How does a binder grip a surface that is partly greasy and partly charged? Hydrocarbon side chains favor burial, while buried carboxylates need polar partners to replace their water. This site on a Bacteroidales HigA-family antidote protein presents both, across helices and loops.

Target sequence: MNELTAYIPTHPGAVIKEELEYRQISQKKFAELVSMPYSMLNEILNGKRPVSAEFALSVEAALGISADLLGRMQTRYNFTLARKDQKTLARLDAIRNICASLL

Starting nanobody: DVQLVESGGGLVQPGGSLRLSCAASGRTDSIPYMGWFRQAPGKAREFVVAIRLKATAYDAVSLEGRFTISRDNAKNTVYLQINSLRPEDTAVYYCASLKSRSFAALTSPSGIDYWGQGTLVTVSS

Predicted starting complex, target first:
Amino acid sequence: MNELTAYIPTHPGAVIKEELEYRQISQKKFAELVSMPYSMLNEILNGKRPVSAEFALSVEAALGISADLLGRMQTRYNFTLARKDQKTLARLDAIRNICASLL
Amino acid sequence: DVQLVESGGGLVQPGGSLRLSCAASGRTDSIPYMGWFRQAPGKAREFVVAIRLKATAYDAVSLEGRFTISRDNAKNTVYLQINSLRPEDTAVYYCASLKSRSFAALTSPSGIDYWGQGTLVTVSS
């Protein structure tokens, strides 16, 4: 099938997870290599925890994936989800209404 | 072998938009990644955007939100939409692909298996 239905931003953890699978490095072994608890790493790789700058630099050192790229991916992911969140949209509308009265 | 042919380059005004195409031919049945690089005069070739197509939905990695990538699997073609063009976007844009290489290899020019000939985008002031 060649249909495209919706844009879903890639969490940077997903590309790190694929790279580990490609290199046949277990998540447990990688957690030891970067001195991170396994559960924390697993959350990052499954998109439940953001990729921090410190972790991104560790990934770059270990796997050669640009830390800058990982950071930009995380930012794009965060904004894409936030812009779709209904509670956030309602709060932004309230802010705009207040600020419009200041013009 | 895989052959990549870009098209759609040209002269545009600042603020305009342009859609580039990259048609893939040859042994294309297992290309997991395709992407775009660009090379401005006097600069190194740099990563712009890539697409990972292994499931029914596509997902993309981009340095900026002005760049959107999509794929038409029936035509083995990847599209790069560039919006809000700026003079600094002037460059030769290259299509690139990997067969079964890592994502790390996709984002480096030295890791790319196949290149197109490039298409020139000029943004005049």

All structures and outcomes here come from prediction, with none measured experimentally. Numbering runs sequentially along each chain rather than by an antibody scheme. Edits always name binder residues, and the binder's three variable loops are CDR1, CDR2 and CDR3.

What do p.Ala57Phe and p.Ser100Val do to binding? Ala57 in CDR2 has no stable contact, and Ser100 in CDR3 grazes target Tyr22. They greatly enhance predicted binding, and this variant becomes the current lead. Val100 packs against Tyr22, Phe57 brushes target Ala6 and Ile8, and binder Phe103 gains target Met73. Valine's methyl groups plausibly suit the aromatic ring, though the edits share the credit.

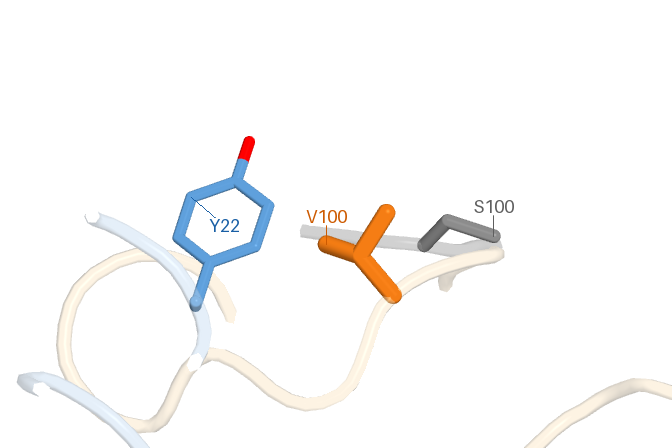
The p.Ser100Val edit beside target Tyr22, with old side chains gray, new ones orange and target residues blue. The close-ups each come from a single predicted structure, whose polar contacts are dashed; the text counts only contacts that most of the models share.

Do p.Phe57Tyr, p.Val100Tyr and p.Phe103Gln hurt or help? Phe57 brushes target Ala6 and Ile8, and Val100 meets Tyr22. Phe103 in CDR3 rests against target Val15, Ile65, Leu69 and Met73, its backbone hydrogen-bonding to Glu19. They hurt predicted binding badly. No reliable pose emerges, perhaps because polar glutamine suits that greasy patch poorly.

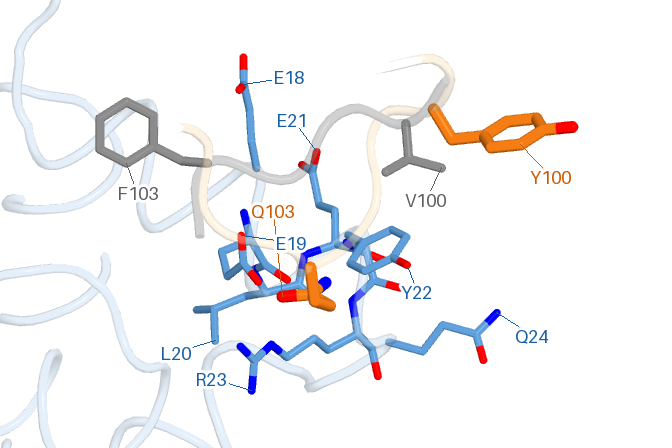
The p.Phe103Gln and p.Val100Tyr edits, overlaid on the earlier pose near target Glu19 and Tyr22.

Where does a variant with p.Arg52Lys, p.Ser102Ala and p.Phe103Leu land? Arg52 in CDR2 forms a salt bridge with target Glu18, Ser102 in CDR3 hydrogen-bonds to Glu19 and touches Tyr22, and Phe103 covers the greasy patch. It is predicted far below the current lead. Its placement is uncertain. These conservative-looking edits remove a guanidinium, a hydroxyl and a ring, any of which could matter.

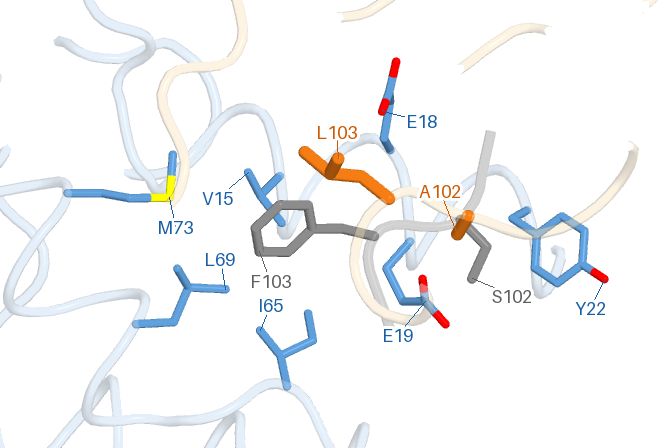
The p.Phe103Leu and p.Ser102Ala edits among target Val15, Glu19 and Ile65.

Do p.Ser102Tyr and p.Phe103Val help or harm? The old pair holds target Glu19 and the greasy patch. They harm predicted binding severely, leaving no dependable pose. Tyrosine may crowd serine's place while valine underfills the patch.

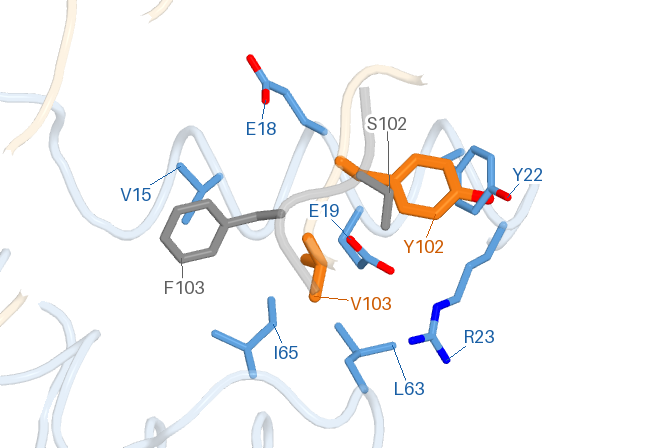
The p.Phe103Val and p.Ser102Tyr edits, overlaid on the earlier pose near target Val15, Glu19 and Ile65.

Does a variant with p.Ile51Pro and p.Phe103Arg bind less well? Ile51 in CDR2 has no lasting contact, while Phe103 covers the patch. Yes, far less well in the prediction, with no credible pose. Arginine would bring charge into hydrocarbon surroundings, and proline could distort the backbone.

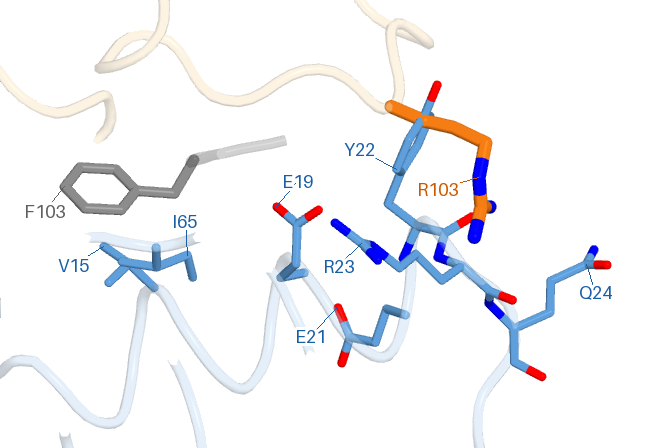
The p.Phe103Arg edit, overlaid on the earlier pose near target Val15, Glu19 and Ile65.

Are p.Ser102Gly and p.Phe103Tyr an upgrade? Both old residues hydrogen-bond to target Glu19, and Phe103's ring meets the patch. No, they are a steep predicted downgrade, without a trustworthy pose. The ring survives, but its added hydroxyl may fit poorly, and glycine lacks serine's hydroxyl.

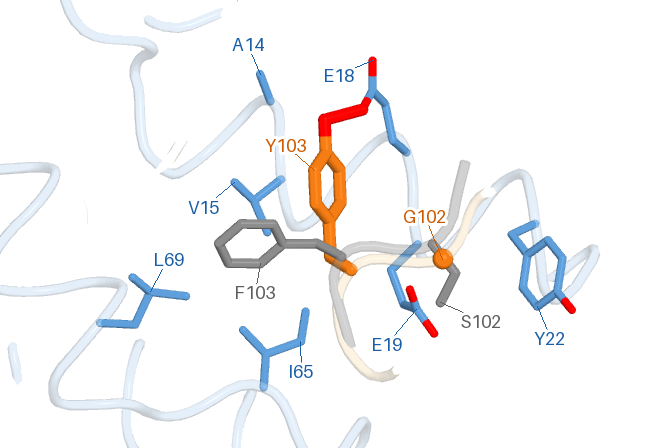
The p.Phe103Tyr and p.Ser102Gly edits among target Val15, Glu19 and Leu69.

What do p.Asp29Phe and p.Tyr33Ala, both in CDR1, do to binding? Asp29 has no stable partner, while Tyr33 hydrogen-bonds to target Glu18. They sharply impair predicted binding, and the pose is unresolved. Losing a donor to the carboxylate is a plausible cause.

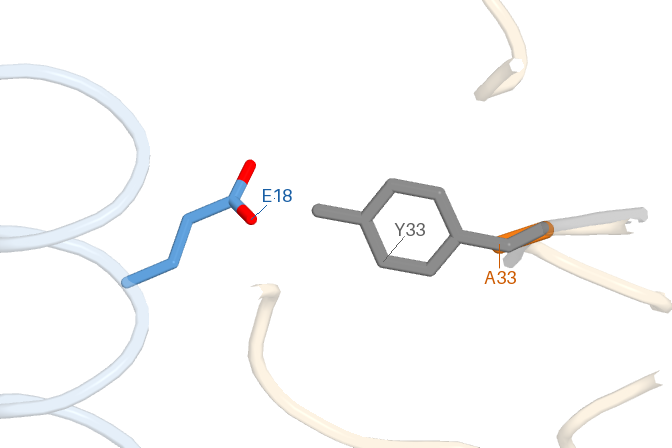
The p.Tyr33Ala edit, overlaid on the earlier pose beside target Glu18.

Do p.Val100Ser and p.Arg101Gly hurt or help? Val100 packs against target Tyr22, and its CDR3 neighbor Arg101 grazes Glu18 and Tyr22. They hurt predicted binding greatly. Ser100 still meets Tyr22, Gly101 brushes target Glu19 and Tyr22, and binder Arg52 gains packing with Glu18. However, binder Phe103 loses Met73, and framework Leu63 loses a backbone hydrogen bond to target Arg72. The loop may become too flexible.

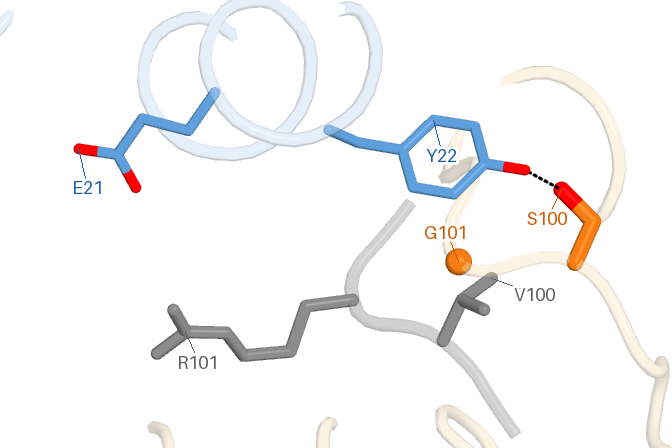
The p.Arg101Gly and p.Val100Ser edits near target Glu21 and Tyr22.

Where does a variant with p.Phe57Leu, p.Tyr58Phe and p.Ser102Tyr land? The two CDR2 residues skim the target's Ala6-to-Ile8 stretch, and Ser102 bonds to Glu19. It is predicted well below the current lead, with no convincing pose. Phe103 is intact this time, so suspicion falls on replacing Ser102, although the CDR2 edits may contribute.

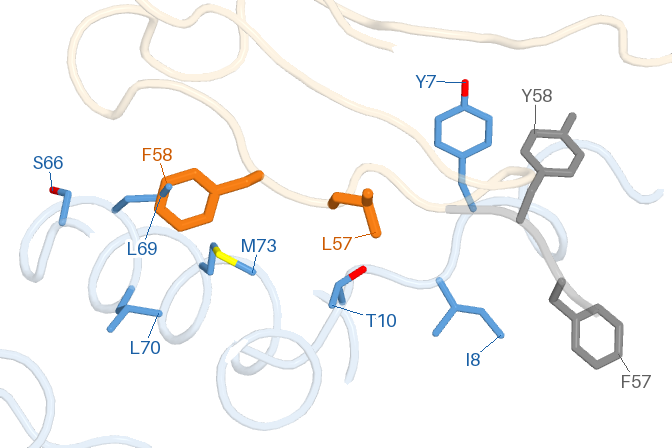
The p.Tyr58Phe and p.Phe57Leu edits, overlaid on the earlier pose near target Tyr7, Ile8 and Thr10.

Do p.Tyr58Phe and p.Val100Leu help or harm? Tyr58 lightly touches target Ala6, Tyr7 and Ile8, while Val100 meets Tyr22. They harm predicted binding considerably. Phe58 has no stable contact, Leu100 still packs against Tyr22, and binder Leu63 loses its bond to Arg72. These modest contact changes do not explain so large a drop.

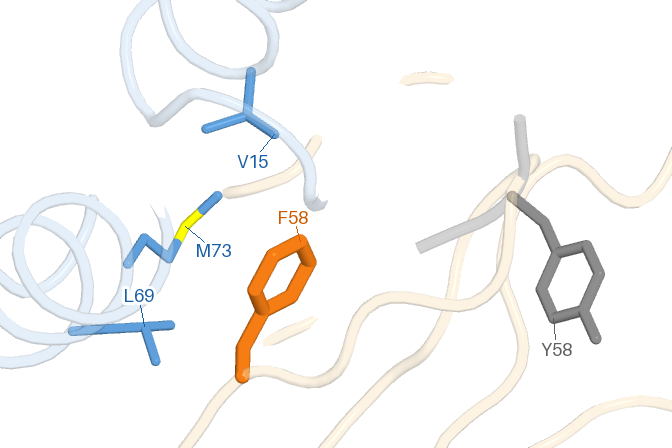
The p.Tyr58Phe edit, with the old binder overlaid on the new pose near target Val15, Leu69 and Met73.

Does a variant with p.Lys99Asn and p.Val100Ser bind less well? Lys99 in CDR3 has no regular partner, and Val100 rests against target Tyr22. Yes, it is predicted to bind much less well. Asn99 finds no partner, Ser100 only grazes Tyr22, and binder Leu63 trades its Arg72 hydrogen bond for packing. Thinner cover on Tyr22 may contribute.

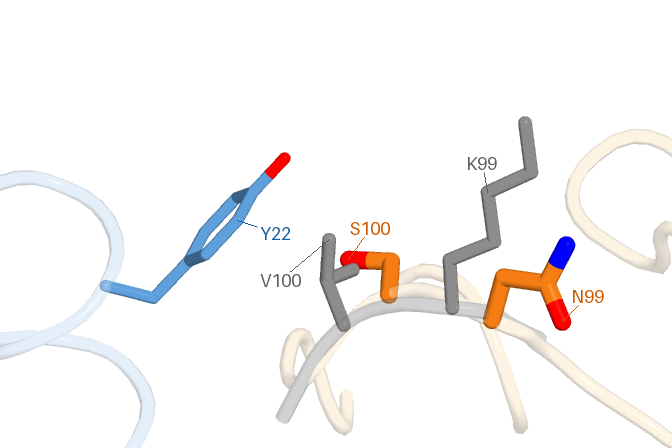
The p.Val100Ser and p.Lys99Asn edits near target Tyr22.

Are p.Leu98Val and p.Val100Ser an upgrade? Leu98 in CDR3 makes no lasting contact, while Val100 meets target Tyr22. No, they are a large predicted downgrade. Val98 stays clear and Ser100 still packs against Tyr22, so contacts offer little explanation. Repeated losses with serine suggest that valine is preferable, though no variant isolates it.

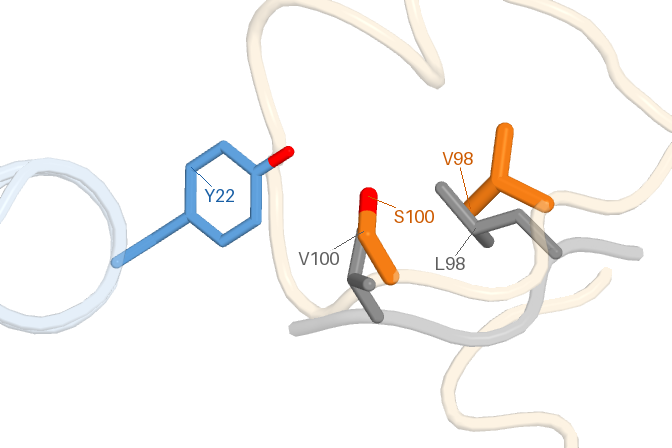
The p.Val100Ser and p.Leu98Val edits near target Tyr22.

What do p.Tyr33Leu and p.Ser102Asn do to binding? The old residues hydrogen-bond to target Glu18 and Glu19, respectively. They strongly impair predicted binding, and no pose is dependable. Leucine's side chain cannot donate a hydrogen bond, and asparagine's may do so from the wrong position.

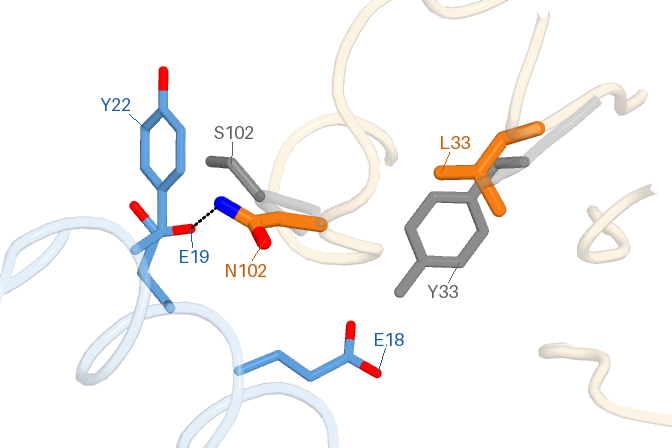
The p.Ser102Asn and p.Tyr33Leu edits near target Glu18, Glu19 and Tyr22.

Do p.Lys54Ser, p.Tyr58Gly and p.Arg101Pro hurt or help? Lys54 in CDR2 has no stable contact, Tyr58 skims target Ala6 through Ile8, and Arg101 grazes Glu18 and Tyr22. They help predicted binding, and all three enter the current lead. Pro101 packs against Glu18 and Tyr22, Gly58 brushes Tyr7, and Ser54 stays unengaged. Binder Tyr33 gains packing with Glu18, and framework Tyr79 with target Leu4, while binder Leu63 loses its Arg72 bond and Phe103 loses Leu69. Proline may steady CDR3, but its share is unknown.

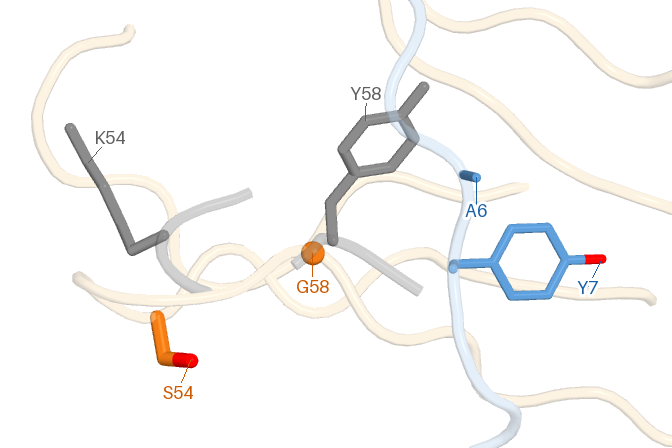
The p.Tyr58Gly and p.Lys54Ser edits near target Ala6 and Tyr7.

Where does a variant with p.Phe57Pro and p.Gly58Leu land? Phe57 now has no lasting contact, and Gly58 just reaches target Tyr7. It is predicted above the current lead and replaces it. Pro57 stays clear, but Leu58 packs against Tyr7. Binder Ser54 gains a hydrogen bond to Glu18, and framework Val61 a backbone one to target Thr10. Together the edits may seat CDR2 more snugly.

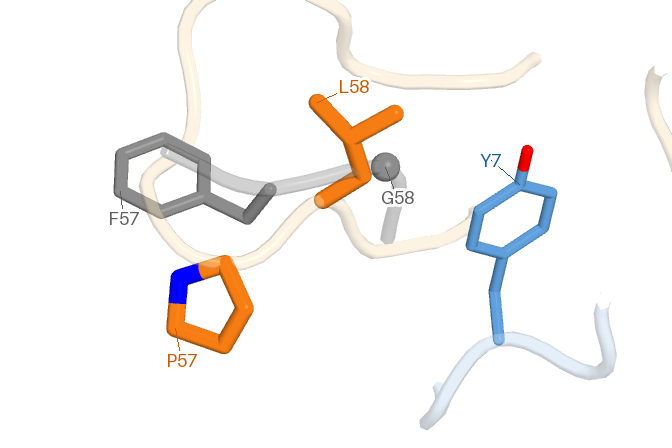
The p.Gly58Leu and p.Phe57Pro edits near target Tyr7.

Do p.Ser102Asp and p.Phe103Val help or harm? Ser102 meets target Glu19 and Tyr22, while Phe103 covers Val15, Ile65 and Met73 and bonds to Glu19. They harm predicted binding severely, leaving the pose uncertain. Aspartate probably repels Glu19, and valine offers less surface.

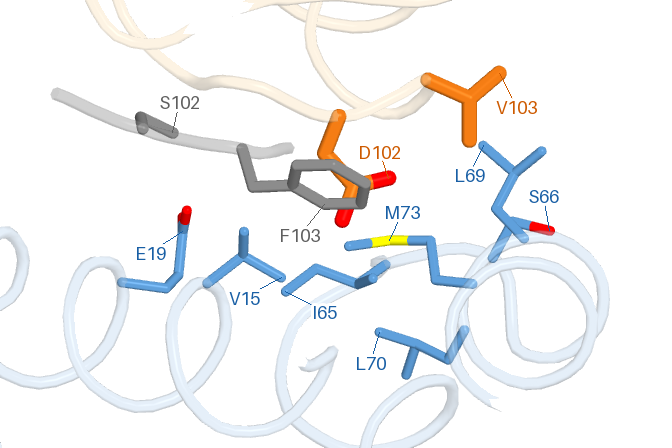
The p.Phe103Val and p.Ser102Asp edits, overlaid on the earlier pose near target Val15, Glu19 and Met73.

Does a variant with p.Ser54Phe and p.Leu98Trp bind less well? Ser54 hydrogen-bonds to target Glu18, and Leu98 has no regular partner. Yes, far less well by prediction, with no reliable pose. Phenylalanine removes a hydroxyl, and either bulky ring could disturb its loop.

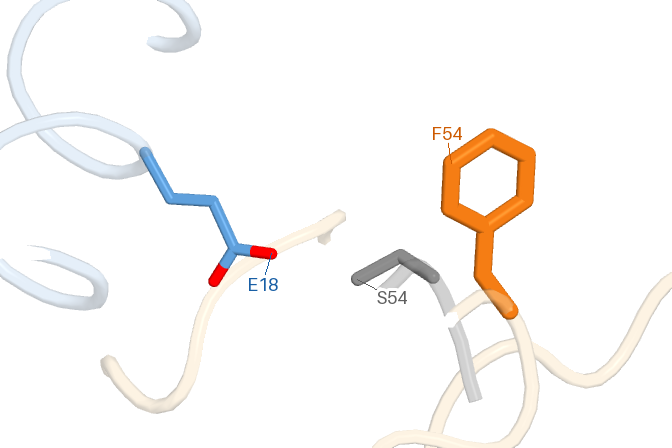
The p.Ser54Phe edit, overlaid on the earlier pose beside target Glu18.

The best design carries p.Lys54Ser, p.Ala57Pro, p.Tyr58Leu, p.Ser100Val and p.Arg101Pro. It is predicted to bind far better than the start, with a confidently modelled interface.

Final nanobody: DVQLVESGGGLVQPGGSLRLSCAASGRTDSIPYMGWFRQAPGKAREFVVAIRLSATPLDAVSLEGRFTISRDNAKNTVYLQINSLRPEDTAVYYCASLKVPSFAALTSPSGIDYWGQGTLVTVSS

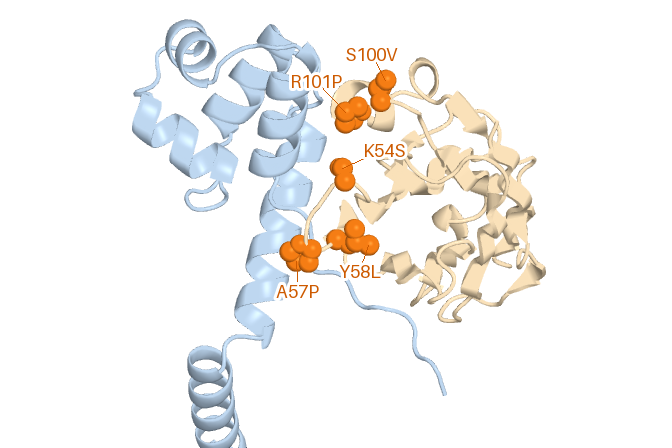
The whole final complex, with the target pale blue, the binder pale orange and side chains differing from the start as orange spheres.

The predictions favor surrounding the target's glutamates with polar partners: binder Tyr33, Arg52 and Ser54 for Glu18, and small Ser102 plus the backbone of Phe103 and Ala104 for Glu19. They favor Phe103's nonpolar ring over target Val15, Ile65 and Met73, with binder Leu63 and Thr107 against Leu69. Compact Val100 and Pro101 suit target Tyr22, and Leu58 suits Tyr7, while binder Asp59, Ala60 and Val61 hydrogen-bond along the loop carrying target Ile8 and Thr10.

They disfavor removing the donors to those glutamates, putting bulk or negative charge at binder position 102, and replacing Phe103, even with leucine or tyrosine. Because every variant combines edits, these preferences are inferences from recurring patterns and modelled contacts.